A histidine on a loop, flanked by leucine and valine side chains, marked the binding site on PTS sugar transporter subunit IIA from Hyphomicrobiales. A 93-residue minibinder against this site was varied one mutant at a time, each built on the best design so far, termed the template. All structures and changes in binding were predicted rather than measured.

Target sequence: MKQTVIIRISDLLTPQDIEVNLDVPTKSEALDHLASRASAALGIDKAGILSKLHAREALGSTGVGSGVALPHSADVAINAAISCGETDTPVRPYVALARLARPVEFDALDTMPVDIVFLMLTPKGNTAEALRILAAAARILRSPRFCAALRKASTGSEAYAALVDEELFSGPSGDGTRRVA

Starting binder: MSEKIEKEVKKYIKVAETDNPEDFFDLAFFALVNPEDKEVVKMVAEAFLERIEKVEDEEVYEEYIEVAEELIEQIPGMEEYEKEVEKIKEKRQ

Predicted complex (target, then binder):
Amino acid sequence: MKQTVIIRISDLLTPQDIEVNLDVPTKSEALDHLASRASAALGIDKAGILSKLHAREALGSTGVGSGVALPHSADVAINAAISCGETDTPVRPYVALARLARPVEFDALDTMPVDIVFLMLTPKGNTAEALRILAAAARILRSPRFCAALRKASTGSEAYAALVDEELFSGPSGDGTRRVA
Amino acid sequence: MSEKIEKEVKKYIKVAETDNPEDFFDLAFFALVNPEDKEVVKMVAEAFLERIEKVEDEEVYEEYIEVAEELIEQIPGMEEYEKEVEKIKEKRQ
């Protein structure tokens, strides 16, 4: 019998990785901004990140509905950052969360504009962890309670507290109640 | 919405006929973000089984199995597909 691996999004990011009231007019500018922040955080080339994000979105929008998008890309420049010298430690996916100041067109599956964006950049060879993170993010972002709190947040710290509260409320225990959007 | 999701899934099923693990990951994406859409989940799971049986490259196979098993773990009601994945693993060894 396989054990379920439990991912807490709050363990993967800090309040600095959550941006509220991000004022961008388009999907392209939202992705540009998030790539810029990822580049700064990881110390790697922004253009490479942005190119991979655009290539993934071109296959089909990651706007999954109810104002939420989950842009992601595998084999991002993170491998380049870890390929210098010898390392035994796998590089973890990079994640960031943004609540936009206003919804933008994202070609989402439900045709609604997006105001919540969860970015994930995955290093090469980290597929299982990336899937666990994506599933956890999708699950928590289906929660109307969490999305409402995120939309009301005034700071990254408030958004982070809401994330922690939601993970405690809807926990993965057998007695917990799962939230769906 | 389900009709639009089904169209996107069909597009990715055609792409997943290649041996590119990133495209297979993105096929799993649709089931993971729409776990309550039983038709989408079924389409994705069936495409996974078909591709896992066909793939010859051992590294790609192992990655496909990891994706399939994670999909089974994350989506309720996948016991039937779990049994099919185990049959494939036994056949291949």

In the starting model, binder helix 2 lay against target His72 and a nonpolar surface that included Val64, Leu70, Leu131 and Leu134. Binder helices 1 and 4 supplied flanking contacts.

## Mutant 1: E8Q/Y12I

In binder helix 1, Glu8 grazed target Leu59, Gly60 and Leu109, and Tyr12 rested on Leu59. Predicted binding after E8Q/Y12I was on par with that of the template, which was retained. Gln8 met target Gly60, Ile12 kept the Leu59 contact, and binder Lys11 gained contacts with target Ala58 and Leu59. An aliphatic side chain apparently could cover Leu59 in place of the ring.

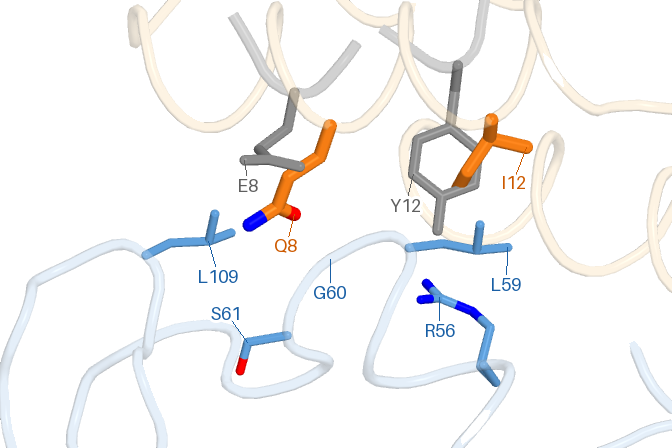
E8Q/Y12I near target Leu59, Gly60 and Leu109, with old side chains in gray, new ones in orange and target residues in blue. The close-ups each come from a single predicted structure, whose polar contacts are dashed; the text follows the consensus of the predictions, so the two can differ.

## Mutant 2: F29L/E73S

Binder Phe29, in helix 2, contacted target Thr62, Val64, Leu70, His72 and Leu134, while Glu73, in helix 4, hydrogen-bonded to target Thr4. The computed affinity conferred by F29L/E73S roughly equaled that of the template, and neither change was kept. Leu29 retained only Leu134, and Ser73 had no stable partner. New polar contacts from binder Val33 and Glu36 to target Arg142 may have offset the losses.

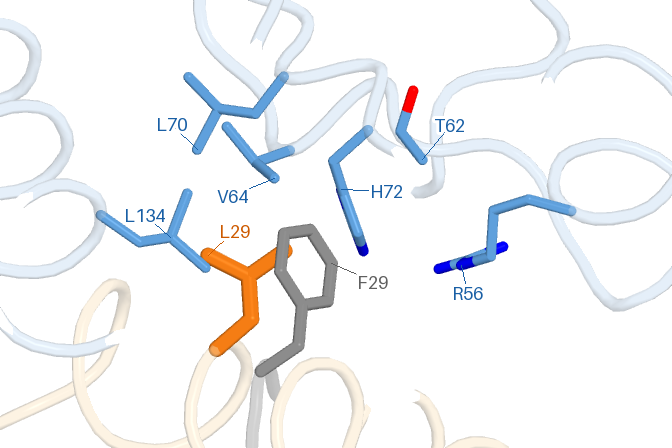
F29L near target Val64, Leu70, His72 and Leu134.

## Mutant 3: E8L

Binder Glu8, in loose contact with target Leu59, Gly60 and Leu109, became leucine. E8L was expected to leave affinity intact and was not adopted. Leu8 settled against target Gly60, which has no side chain and probably offered little nonpolar surface to bury.

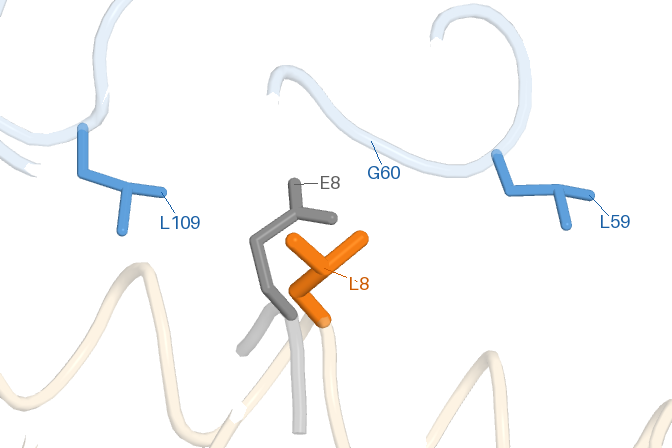
E8L beside target Leu59, Gly60 and Leu109.

## Mutant 4: F25V/E36D

Phe25, in binder helix 2, lay among target His72, Met120, Thr127, Ala130, Leu131 and Leu134, whereas binder loop residue Glu36 made no lasting contact. F25V/E36D was predicted to make the binder neither tighter nor looser, so the template stood. Val25 touched target Ala74, Thr127, Ala130 and Leu131, and Asp36 remained free. This suggested that position 25 did not require an aromatic ring.

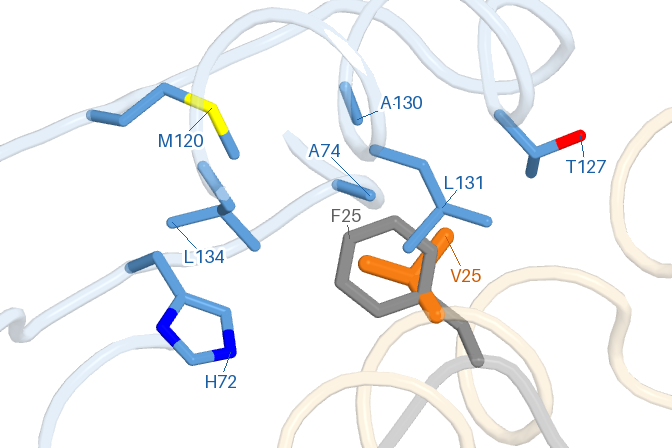
F25V among target His72, Thr127, Ala130, Leu131 and Leu134.

## Mutant 5: P35Q

Binder Pro35, in the loop after helix 2, leaned on target Arg142. In models of the complex, the P35Q variant bound far more favorably than the template and replaced it. Gln35 itself made no persistent contact. Elsewhere, binder Lys4 hydrogen-bonded to the backbone of target Leu109, and binder Val15 and Asp26 met target Leu59, while binder Ile5 and Phe29 lost target Leu109 and Thr62, respectively. Removing the rigid proline may have let the helices seat better, although the local contacts did not explain the gain.

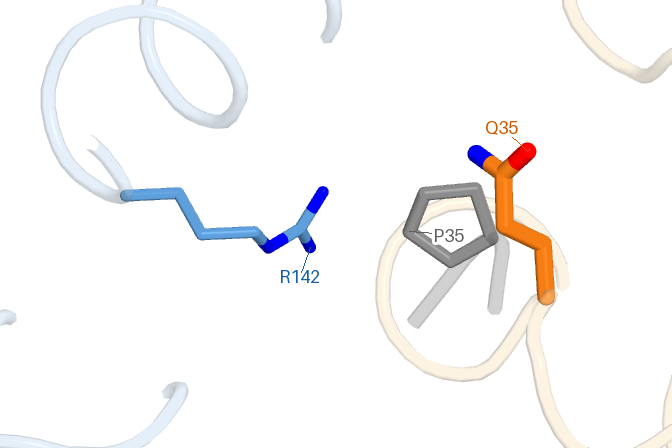
P35Q beside target Arg142.

## Mutant 6: E69A

Glu69, in binder helix 4, only brushed target Lys2. Modelled binding after E69A was comparable to that of the P35Q template, which remained in use. Ala69 had no stable contact, so the acidic group had probably contributed little.

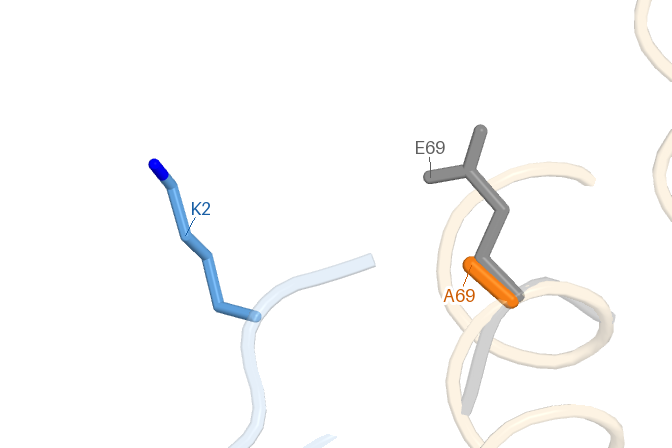
E69A near target Lys2.

## Mutant 7: E66L

Glu66, also in binder helix 4, lay just within reach of target Ala128. The predicted affinity with E66L matched that of the template, and the change was set aside. Leu66 was equally peripheral, apparently leaving its nonpolar surface unused.

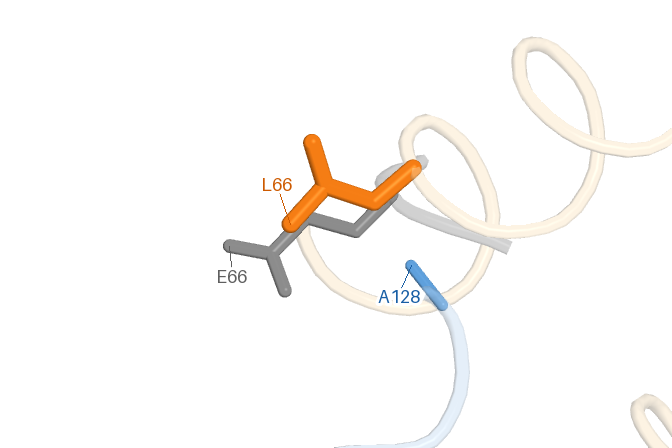
E66L near target Ala128.

## Mutant 8: V67I

Val67, in binder helix 4, rested against target Thr127. V67I was expected to preserve affinity, and the template was unchanged. Ile67 touched the same residue, its extra carbon finding no new partner.

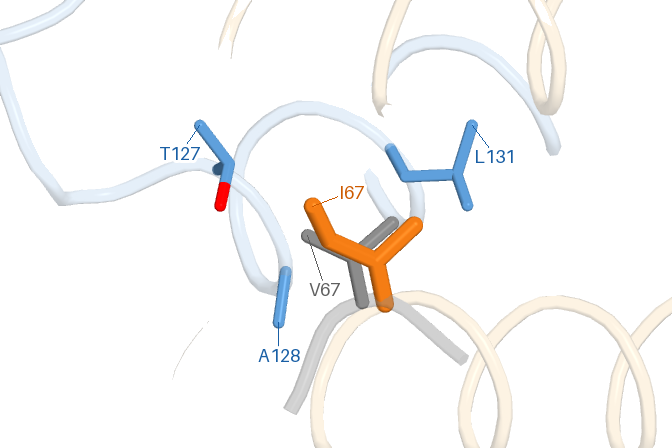
V67I beside target Thr127, Ala128 and Leu131.

## Mutant 9: E66D

Binder Glu66, which grazed target Ala128, was shortened to aspartate. By prediction, E66D made the binder neither tighter nor looser, and it was not kept. Asp66 still only skimmed Ala128, although binder Lys4 added packing against target Leu109. Together with E66L, this implied that position 66 mattered little to the interface.

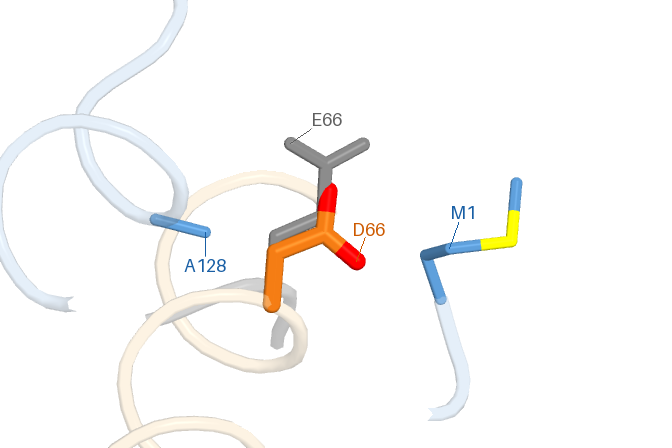
E66D near target Met1 and Ala128.

## Mutant 10: F29R/L32R

In helix 2 of the template, Phe29 contacted target Leu70, His72 and Leu134, and Leu32 contacted target Ala135. In the computed complex, the F29R/L32R variant bound far less favorably than the template and was discarded. It could not be placed reliably on the target, so no new contacts were assigned. Two positive charges probably suited neither the nonpolar surface nor the nearby target arginines, but their separate effects were unknown.

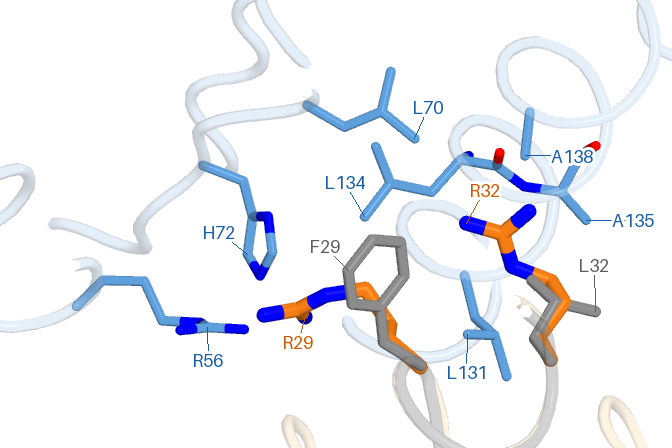
F29R/L32R laid onto the template's pose, near target Leu70, His72, Leu134 and Ala135.

## Mutant 11: V33I

Val33, in binder helix 2, sat against target Val64. Predicted binding after V33I was level with that of the template, which was retained. Ile33 kept that contact, and its backbone hydrogen-bonded to target Arg142. Either branched side chain seemed adequate to cover Val64.

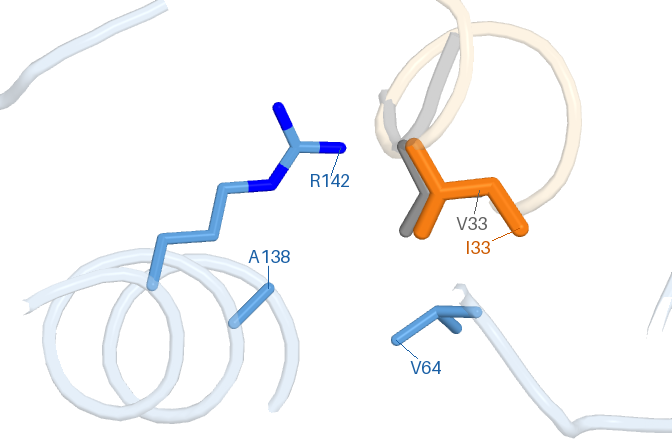
V33I near target Val64, Ala138 and Arg142.

## Mutant 12: F29Y

Binder Phe29, lying against target Leu70, His72 and Leu134, received a hydroxyl group. The modelled affinity conferred by F29Y about equaled that of the template, and phenylalanine stayed. Tyr29 preserved those contacts and reached target Thr62. As with leucine earlier, a largely nonpolar side chain appeared sufficient.

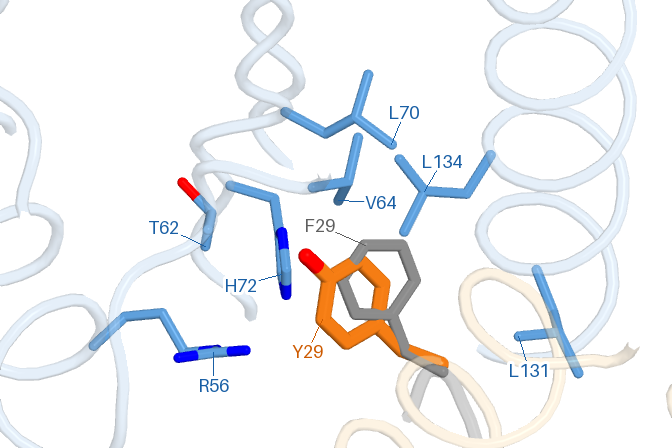
F29Y among target Thr62, Leu70, His72 and Leu134.

## Mutant 13: V15I/E22D

Val15, in binder helix 1, touched target Leu59, while Glu22, in helix 2, touched target Ala74 and formed a salt bridge with target Lys124. V15I/E22D was expected to leave affinity about the same and was not carried forward. Asp22 kept Ala74 but lost the salt bridge. Ile15 only grazed Leu59, and binder Tyr12 and Asp26 no longer packed against it. The contacts did not explain why these losses were tolerated.

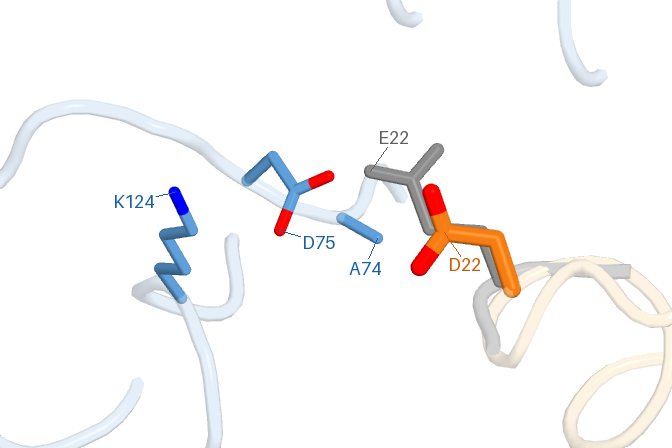
E22D near target Ala74, Asp75 and Lys124.

## Mutant 14: Y12V/F25N

Binder Tyr12 covered target Leu59 and hydrogen-bonded to target Arg56 and the Gly60 backbone. Binder Phe25 contacted target His72, Thr127, Ala130, Leu131 and Leu134. Y12V/F25N was predicted to give a much looser binder and was rejected. Val12 and Asn25 made only glancing contacts, and binder Lys11, Asp26 and Glu63 also lost interactions. A small polar residue in the nonpolar patch and the loss of the tyrosine's contacts could each have contributed.

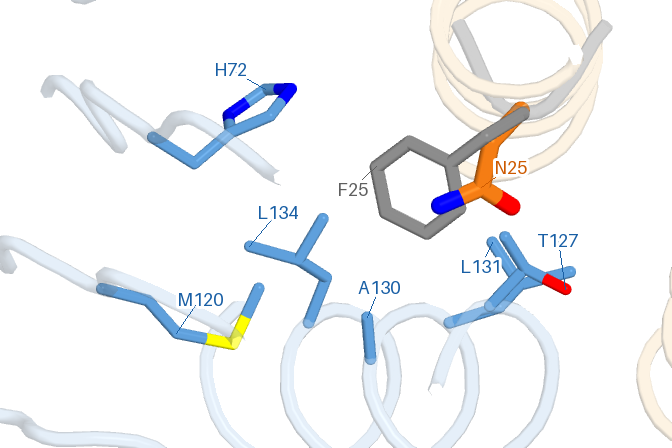
F25N among target His72, Thr127, Ala130, Leu131 and Leu134.

## Mutant 15: A28Q/L32Y

In binder helix 2, Ala28 and Leu32 rested on target Leu131 and Ala135, respectively. In models of the complex, the A28Q/L32Y variant bound far less favorably than the template and was dropped. The binder took a different pose, with Gln28 skimming target Leu134, Ala135 and Ala138, and Tyr32 lying on target Arg142. One or both larger side chains probably did not fit between the closely apposed helices.

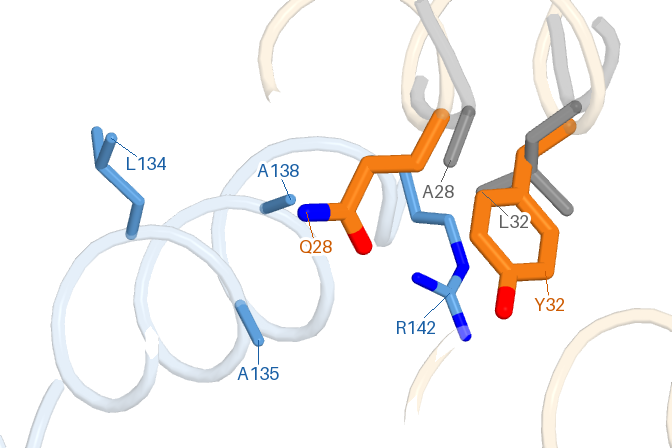
A28Q/L32Y near target Leu134, Ala135, Ala138 and Arg142, with the template laid onto the mutant's pose.

## Mutant 16: F25M/D26N

Binder Phe25 occupied the patch between target His72 and Leu131. Its neighbor Asp26 touched target Leu59, formed a salt bridge with target Arg56 and hydrogen-bonded to His72. Predicted binding after F25M/D26N was better than that of the template, and both changes were carried forward. Met25 contacted target Thr127, Leu131 and Leu134, while Asn26 hydrogen-bonded to both Arg56 and His72. Binder Phe29 also reached Leu131, and binder Glu22 bonded to the backbone of target Ala74. Flexible methionine may have eased packing while the amide maintained the polar links, but neither change was tested alone.

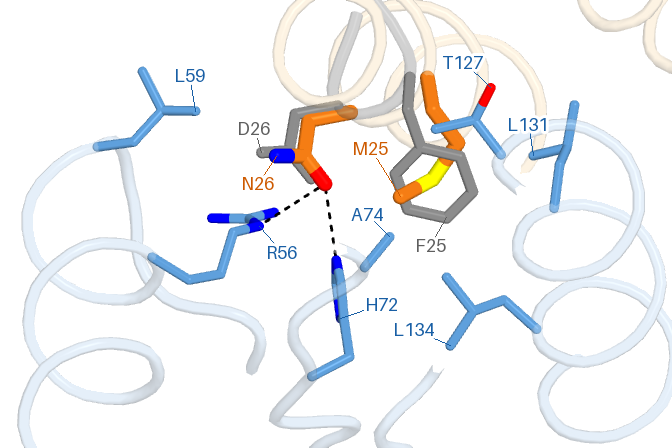
F25M/D26N among target Arg56, Leu59, His72, Thr127, Leu131 and Leu134.

## Mutant 17: E63L

Glu63, in binder helix 4, lay against target Gly125 and Thr127, hydrogen-bonding to the Thr127 side chain and the backbone of Asn126 and Thr127. The computed affinity conferred by E63L was similar to that of the template, which was kept. Leu63 touched only Gly125, and binder Val67 lost target Ala128. The hydrogen bonds may have yielded little net benefit in competition with water.

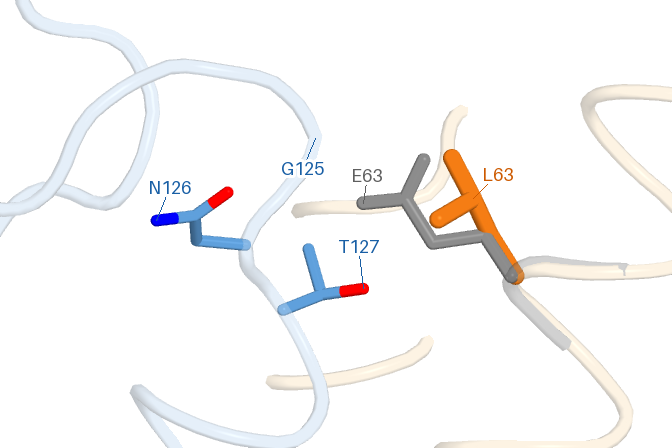
E63L beside target Gly125, Asn126 and Thr127.

## Final design and site preferences

The best design carried F25M/D26N/P35Q. Its interface was confidently modelled, and its predicted binding was far better than that of the starting binder.

Final sequence: MSEKIEKEVKKYIKVAETDNPEDFMNLAFFALVNQEDKEVVKMVAEAFLERIEKVEDEEVYEEYIEVAEELIEQIPGMEEYEKEVEKIKEKRQ

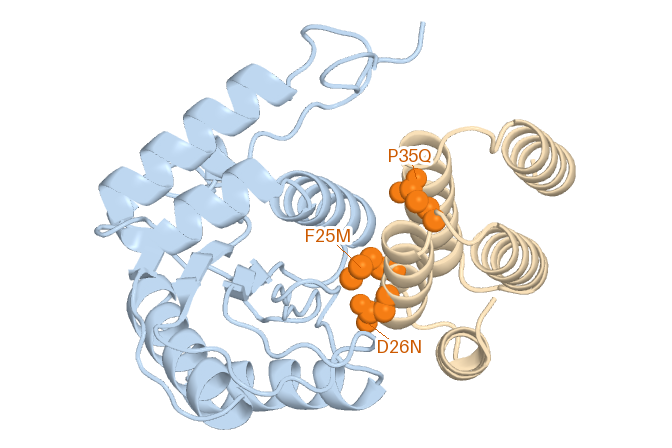
The final complex, with the target in pale blue, the binder in pale orange and the F25M/D26N/P35Q side chains as orange spheres.

The predictions favored an interface centered on binder helix 2, with largely nonpolar residues facing the surface around target Leu70, Leu131 and Leu134. Position 25 accepted Met, Phe or Val, position 29 accepted Phe, Tyr or Leu, and position 33 accepted Val or Ile against target Val64. The preferred combination paired Met25 with a hydrogen-bonding Asn26 facing target Arg56 and His72, kept Ala28 and Leu32, and had Gln instead of Pro at loop position 35. In helix 1, Tyr12 covered target Leu59, as Ile also did on the starting template.

The predictions disfavored three paired changes: arginines at 29 and 32, larger residues at 28 and 32, and Val12 with a polar Asn25. The changes tried at flanking binder positions 8, 63, 66, 67, 69 and 73 made little predicted difference.